Biochemist: How does a nanobody grip a helix whose small greasy patches are interspersed with polar groups, with charges of both signs nearby? That is the problem posed by this site on a bacterial family 2 glycosyl transferase.

The target sequence, possibly a single domain: MHLEKKIAVVIPAHNEEKLIGKVIETMPDYVDFIVVVDDQSQDQTVAIVQSLAISNKKIVCLEHEQNRGVGAAIATGYIWARDHQVDVTAVMAADFQMDPEDLPNILEPVCRVSVIIQKVIDCFEASHGE

The starting nanobody: QVQLQESGGGLVQAGGSLRLSCAASGSVSSSDLMGWYRQAPGKQREFVAISNSENTNYAGSVKGRFTISRDNAKNTVYLQMNSLEPEDTAVYYCNVYARKEHYWGQGTQVTVSA

Modelled complex:
């Protein structure tokens, strides 16, 4: 929680076994939910997320039954965050393109607003597949 | 089924080193994750490290001090623990994640004296 706001980070993932663990482990403590949406990974992406989730109850792993693409994975995460009364939802790539420790610089202006119904911040860079 | 046998725990002074071992028997492949978790008295179990043939992840609190390694031929995972601190005192548990299930060892006590 940051400035009295519930924060979720949605991470769309497909074959991200190399970096997903690093993204999760560097997530700032004020993030309330780490929502990994797996879009039919064929590598160890899900296994790594589930292993980290044993001791980190902030981790939510949502698995698609079919590859539906990054847009659908993001939408799945937004729906989950809405249904769990999250105030601010950021979207973050699983490839460490943005360092999770930079989230405070992005989220602080949004969290200073006195009235937040639901806020989504897209941190995803278009240069890394879509 | 997977059965896990841990060893190498003990008492060490701060700044010292220990090496934990965990041998797995049963159906474990080189792509299955093996790792270490720990639980200090009065605290929840926390992640320490995981590894398979392609991936290694550490908790931030142990990164740079602990090294996980794996001998796939023996289905054995190791945890080299250097620069130990009193805060590392805990029961250390081996874990295997295979076929969407977690398998646990009985734990080995590590005690770091000031």
């Amino acid at each position: 929680m940051h400035l009295e706001k519930k924060i979720a980070v949605v991470i769309p993932a497909h074959n991200e076994e190399k970096l997903i663990g690093k993204v999760i482990e560097t997530m700032p403590d004020y993030v309330d939910f780490i929502v990994v949406v797996d879009d039919q990974s064929q590598d160890q992406t899900v296994a790594i997320v589930q292993s980290l989730a044993i001791s980190n109850k902030k981790i939510v792993c949502l698995e698609h039954e079919q590859n539906r693409g990054v847009g659908a994975a993001i939408a799945t995460g937004y729906i989950w965050a809405r249904d769990h009364q999250v105030d601010v939802t950021a979207v973050m790539a699983a490839d460490f393109q943005m360092d999770p420790e930079d989230l405070p610089n992005i989220l602080e202006p949004v969290c200073r607003v006195s009235v937040i119904i639901q806020k989504v911040i897209d941190c995803f860079e278009a240069s890394h597949g879509e | 089924q997977v059965q896990l046998q841990e060893s190498g725990g003990g008492l060490v002074q701060a700044g010292g080193s220990l090496r934990l071992s965990c041998a797995a028997s049963g159906s474990v492949s080189s792509s299955d994750l093996m790792g270490w978790y720990r639980q200090a008295p009065g605290k929840q179990r926390e992640f320490v490290a995981i590894s398979n043939s392609e991936n290694t992840n550490y908790a931030g609190s142990v990164k740079g001090r602990f090294t996980i390694s794996r001998d796939n031929a023996k289905n054995t995972v190791y945890l080299q623990m250097n620069s130990l601190e009193p805060e590392d005192t805990a029961v250390y548990y081996c874990n295997v994640y295979a076929r969407k299930e977690h398998y646990w060892g009985q734990g080995t006590q590590v005690t770091v004296s000031a």

Structural biologist: Numbering runs sequentially along each chain, rather than by an antibody scheme. Every structure and binding effect here is a computed estimate that only experiments could confirm. The target's helix presents A47, I48, Q50, S51, L52, I54 and S55, with E17, K18 and Q44 on nearby loops. The binder meets it with all three CDRs and framework residues Y37, F47 and W104. Each round modifies the incumbent, the best design so far.

Biochemist: The binder's H102, in CDR3, rests against the target's S51 and I54. Should H102F be avoided?

Structural biologist: Yes, predicted binding drops sharply, and no reliable pose emerges. Phenylalanine keeps a flat ring but lacks the nitrogens, so histidine's polarity or smaller size may matter.

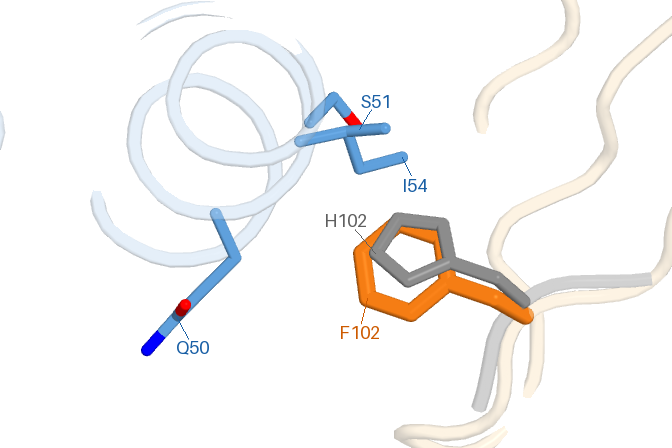
H102F on the earlier pose near Q50, S51 and I54, with the old side chain gray, the new one orange and target residues blue. These views use one predicted model apiece and draw its polar contacts as dashes; the text follows the consensus of the predictions, so the two can differ.

Biochemist: L33 in CDR1 packs against the target's A47 and I48. Gain, loss or no change from L33W?

Structural biologist: A large predicted loss, with no convincing complex. The indole is probably too bulky for a position so close to the helix.

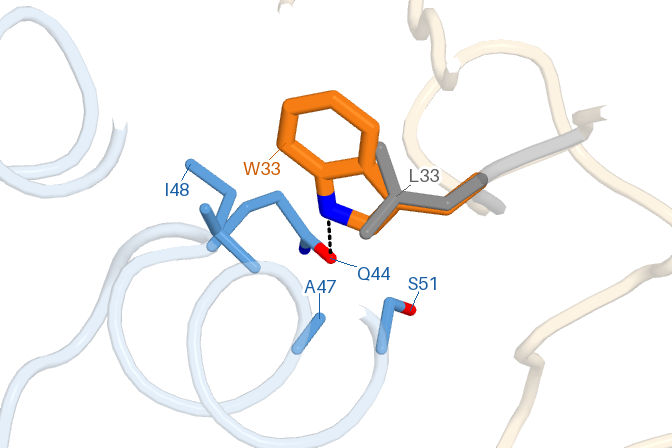
L33W beside target residues Q44, A47, I48 and S51.

Biochemist: If you tried L33P, replacing that same leucine against A47 and I48, what would you anticipate?

Structural biologist: A steep decline in modelled binding, and the docking becomes uncertain. Proline removes a backbone NH and restricts the chain, which could distort the end of CDR1.

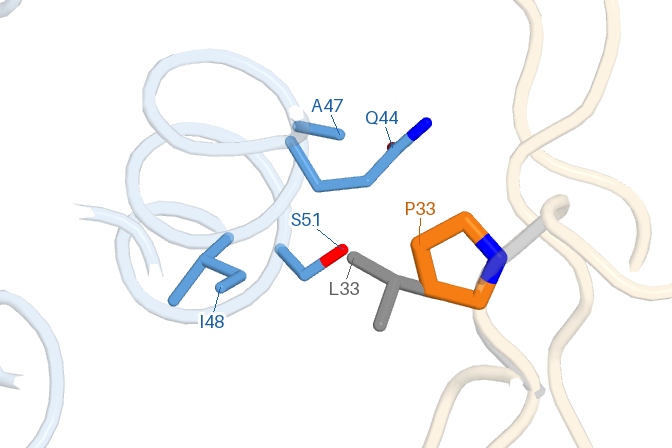
L33P on the earlier pose near the target's A47 and I48.

Biochemist: E54 in CDR2 forms a salt bridge with the target's K18. Does E54R enhance binding?

Structural biologist: Yes, it is predicted to, and it becomes the incumbent. The arginine pairs with the target's E17 instead. That loop offers both charges side by side, and a long cation may reach its partner more comfortably.

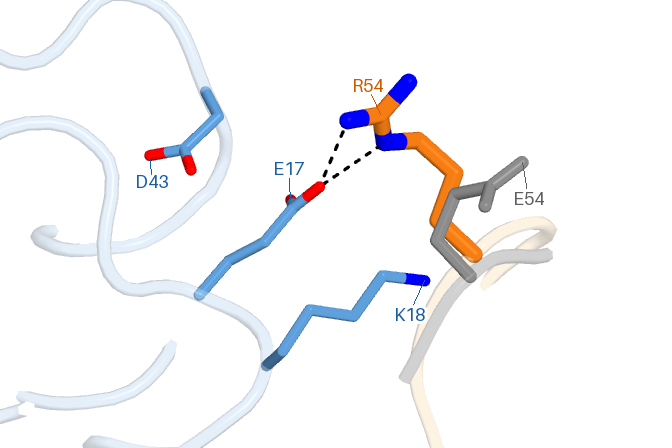
E54R with the target's E17, K18 and D43.

Biochemist: L33 covers the target's A47 and I48, while K100 in CDR3 grazes its E63. Should L33N with K100R be avoided?

Structural biologist: Yes, computed binding falls heavily, leaving no trustworthy pose. A polar amide would suit that nonpolar patch poorly, but with both substitutions present I cannot assign the blame.

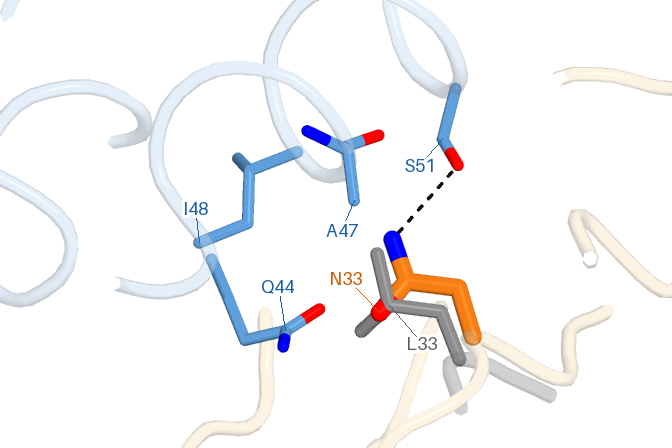
L33N near the target's Q44, A47, I48 and S51.

Biochemist: Y97 in CDR3 lies against the target's A47 and Q50. Gain, loss or no change from Y97E?

Structural biologist: A severe loss in the prediction, which finds no dependable placement. Glutamate gives up the broad ring and likely brings an unpaired charge against the helix.

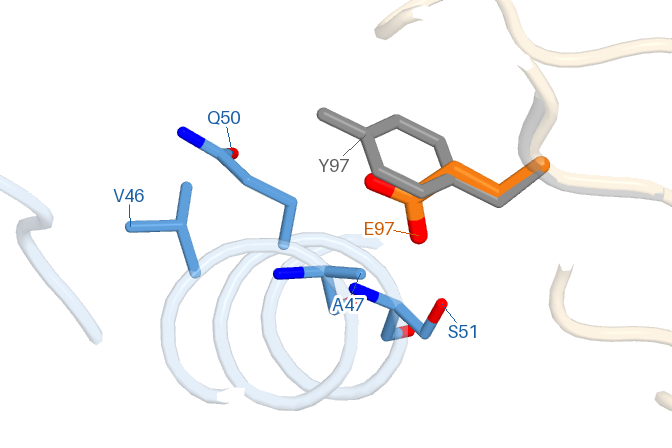
Y97E on the earlier pose near the target's V46, A47, Q50 and S51.

Biochemist: N52 in CDR2 brushes the target's Q44, and H102 now leans on its I54. What would you expect from N52Q with H102L?

Structural biologist: A large decline in predicted binding, without a credible pose. One amide lengthens and a polar ring disappears, and this round cannot separate the effects.

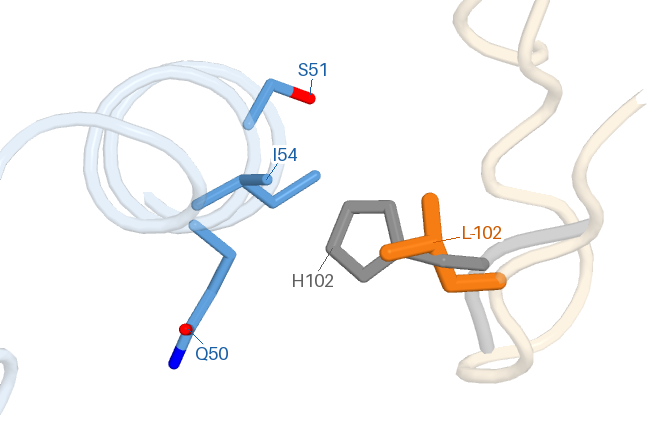
H102L from the paired substitution, laid onto the earlier pose near the target's Q50, S51 and I54.

Biochemist: Does H102L alone, replacing that histidine against the target's I54, enhance binding?

Structural biologist: No, it greatly reduces modelled binding, and the pose is again unresolved. It is enough to account for the previous result, leaving N52Q unjudged. Since phenylalanine also fares badly, hydrophobicity alone apparently cannot replace histidine here.

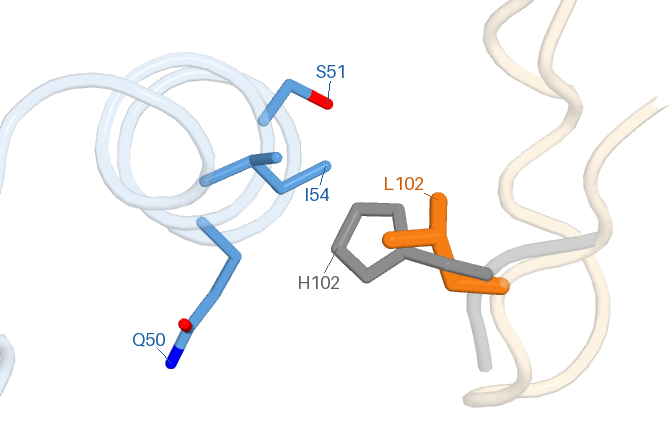
H102L alone on the earlier pose near the target's Q50, S51 and I54.

Biochemist: In CDR1, V28 has no lasting target contact, and L33 sits on the target's A47 and I48. Should V28I with L33V be avoided?

Structural biologist: No, the pair boosts predicted binding and joins R54 in the incumbent. I28 stays out of contact, and V33 packs against A47 alone. The binder's R45 gains a backbone hydrogen bond to the target's S55, and its I50 reaches the target's L52. Meanwhile, the binder's N55 loses its hydrogen bond to E17 and its packing against I48. Valine may let the helix settle differently, staying nonpolar without tryptophan's bulk or proline's constraint, but neither substitution is tested alone.

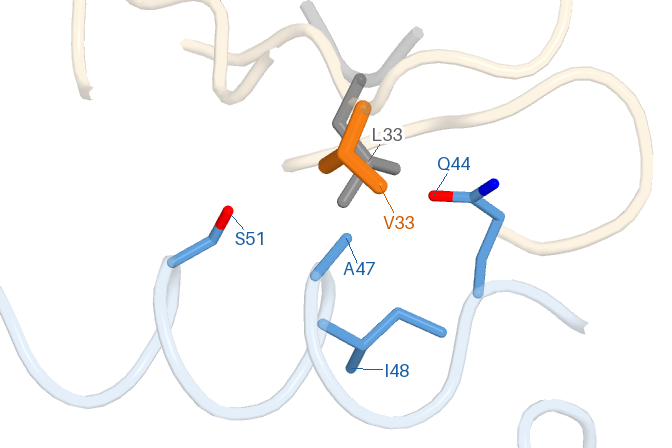
L33V beside the target's Q44, A47, I48 and S51.

Biochemist: N57 in CDR2 skims the target's G21, K22, E25 and I48, and Y97 packs against its A47 and Q50. Gain, loss or no change from N57S with Y97F?

Structural biologist: A large computed loss. Yet S57 hydrogen-bonds to the target's E25, and F97 keeps the ring's packing, so the contacts do not explain it. Either the missing tyrosine hydroxyl or the shortened side chain at 57 could matter.

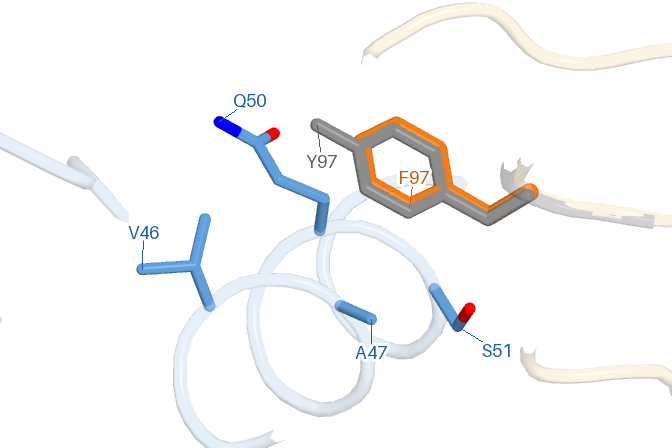
Y97F with the target's V46, A47, Q50 and S51.

Biochemist: S31 in CDR1 now only just reaches the target's Q44. If you tried S31D, what would you anticipate?

Structural biologist: An improvement in predicted binding, so it is carried forward. D31 packs against Q44 and makes a backbone hydrogen bond with it, a kind of contact the starting serine also had. The larger polar side chain may steady this edge of the interface.

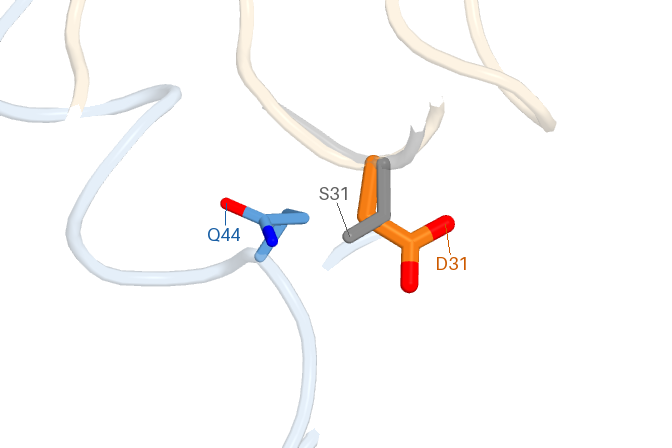
S31D beside the target's Q44.

Biochemist: Y58 in CDR2 has only glancing contact with the target's E25. Does Y58L enhance binding?

Structural biologist: No, modelled binding is about the same, and the incumbent stays. Leucine is just as marginal against E25, suggesting that the ring contributes little.

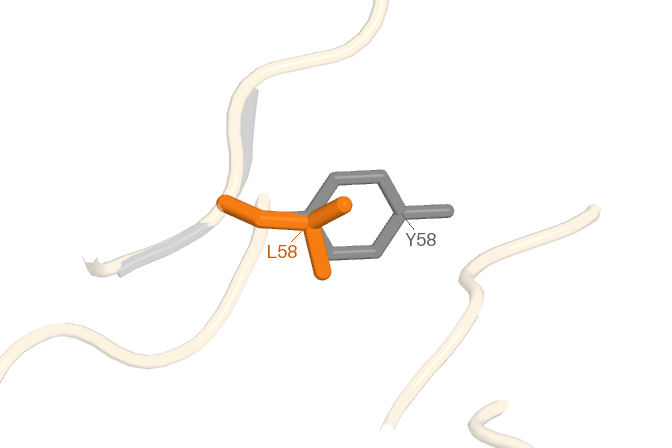
Y58L, with no target residue close enough to draw.

Biochemist: T56, also in CDR2, has no persistent partner on the target. Should T56S be avoided?

Structural biologist: Not necessarily; it is predicted to be neutral, and is not kept. Serine makes no steady contact either. The binder's neighboring N55 stops packing against the target's E17, apparently at little cost.

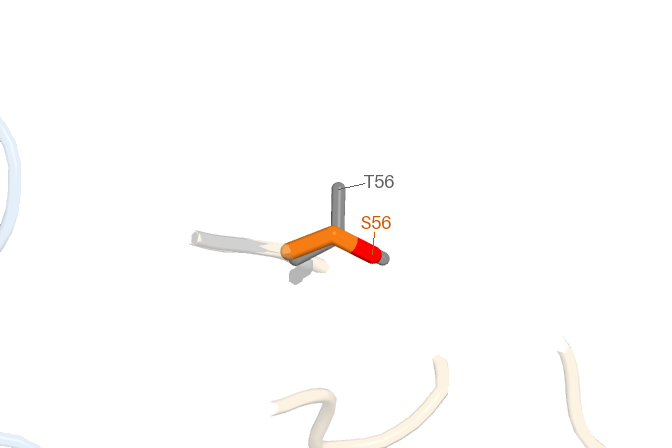
T56S, with no target residue within drawing range.

Biochemist: R99 in CDR3 makes no consistent target contact. Gain, loss or no change from R99N?

Structural biologist: No real change in the prediction, so arginine stays. Asparagine also finds no partner, and the charge here seems dispensable.

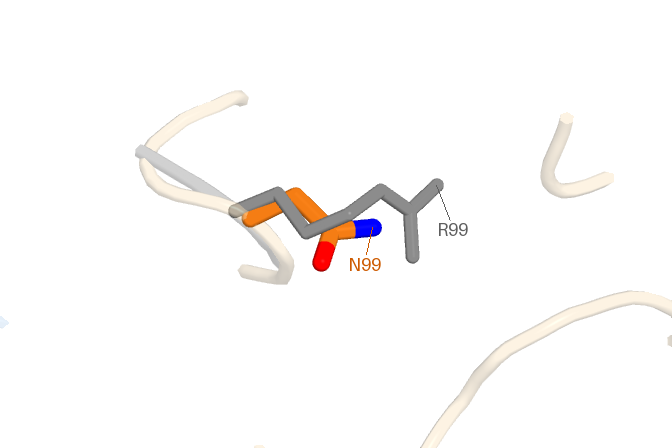
R99N, with no target residue near enough to show.

Biochemist: The binder's N57 lightly touches the target's G21, K22, E25 and I48. What would you expect from N57Q?

Structural biologist: Essentially no change in computed binding, and the incumbent stands. Q57 hydrogen-bonds to the backbone of G21 and packs against G21 and L52. The binder's N55 regains the target's I48, and its K63 forms a salt bridge with E25. Perhaps the cost of desolvating and ordering these flexible side chains cancels the benefit.

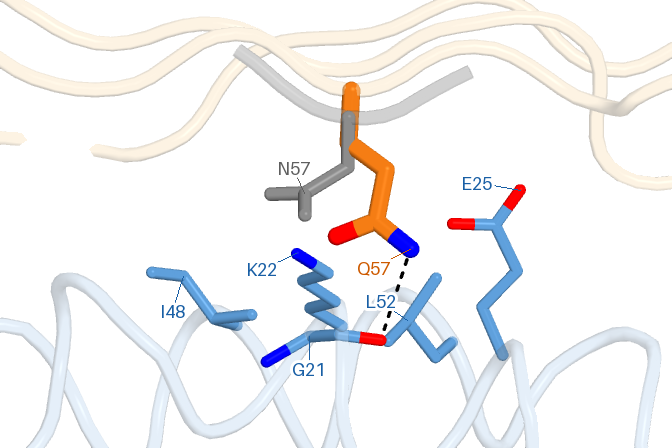
N57Q among the target's G21, K22, E25, I48 and L52.

Biochemist: The binder's K100 makes only slight contact with the target's E63. Does K100T enhance binding?

Structural biologist: No, it strongly reduces predicted binding, and no well-defined pose remains. So faint a contact does not explain that. Longer-range attraction or the shape of CDR3 may be involved. The earlier K100R kept the charge, but came with L33N, so it cannot settle the question.

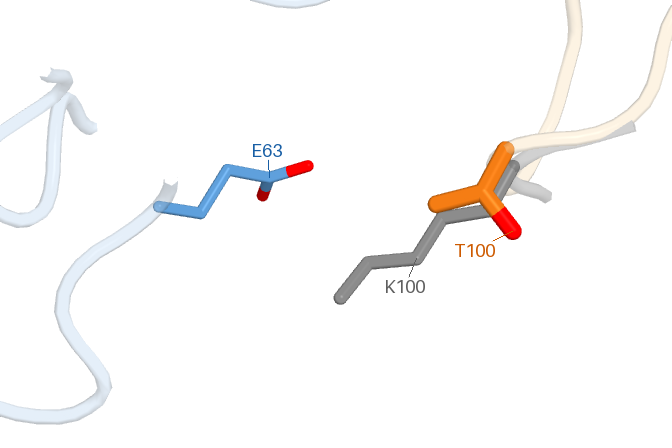
K100T on the earlier pose near the target's E63.

Biochemist: Which design is best overall?

Structural biologist: The one carrying V28I, S31D, L33V and E54R. Its predicted binding is far better than the starting design's, though the modelled interface is only moderately certain.

Its sequence: QVQLQESGGGLVQAGGSLRLSCAASGSISSDDVMGWYRQAPGKQREFVAISNSRNTNYAGSVKGRFTISRDNAKNTVYLQMNSLEPEDTAVYYCNVYARKEHYWGQGTQVTVSA

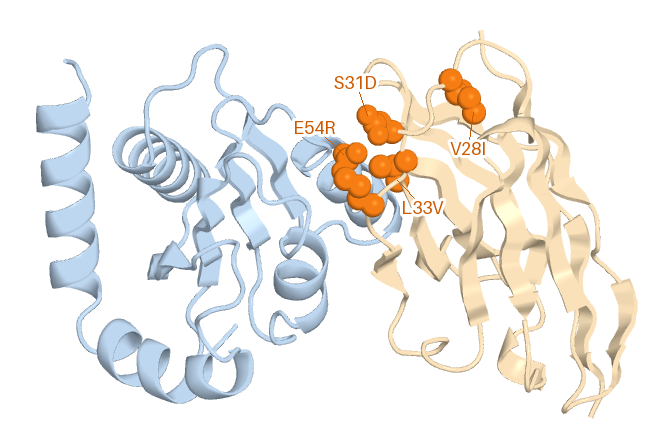
The final complex, with the target pale blue, the binder pale orange and side chains that differ from the start as orange spheres.

Biochemist: What does this target want from a binder?

Structural biologist: The predictions favor close, largely nonpolar coverage of its helix. The binder's V33 covers A47, and its I50 covers I48, S51 and L52. Its Y97 lies against A47 and Q50, and its H102 against Q50 and I54. In the framework, Y37 and W104 pack against the target's I54, F47 packs against L52, and Y37, R45 and F47 make hydrogen bonds involving backbone at the target's S51 or S55. Those framework positions and binder position 50 are untested by substitution.

At the edges, the models favor aspartate at binder position 31 for the target's Q44, and arginine at 54 for its E17. They favor a compact nonpolar side chain at 33, although valine's evidence comes paired with I28, and keeping Y97, K100 and H102. They argue against tryptophan or proline at 33, glutamate at 97, threonine at 100, and phenylalanine or leucine at 102. Binder positions 56, 58 and 99 tolerate the substitutions tried, and extra contacts around 57 bring no predicted gain.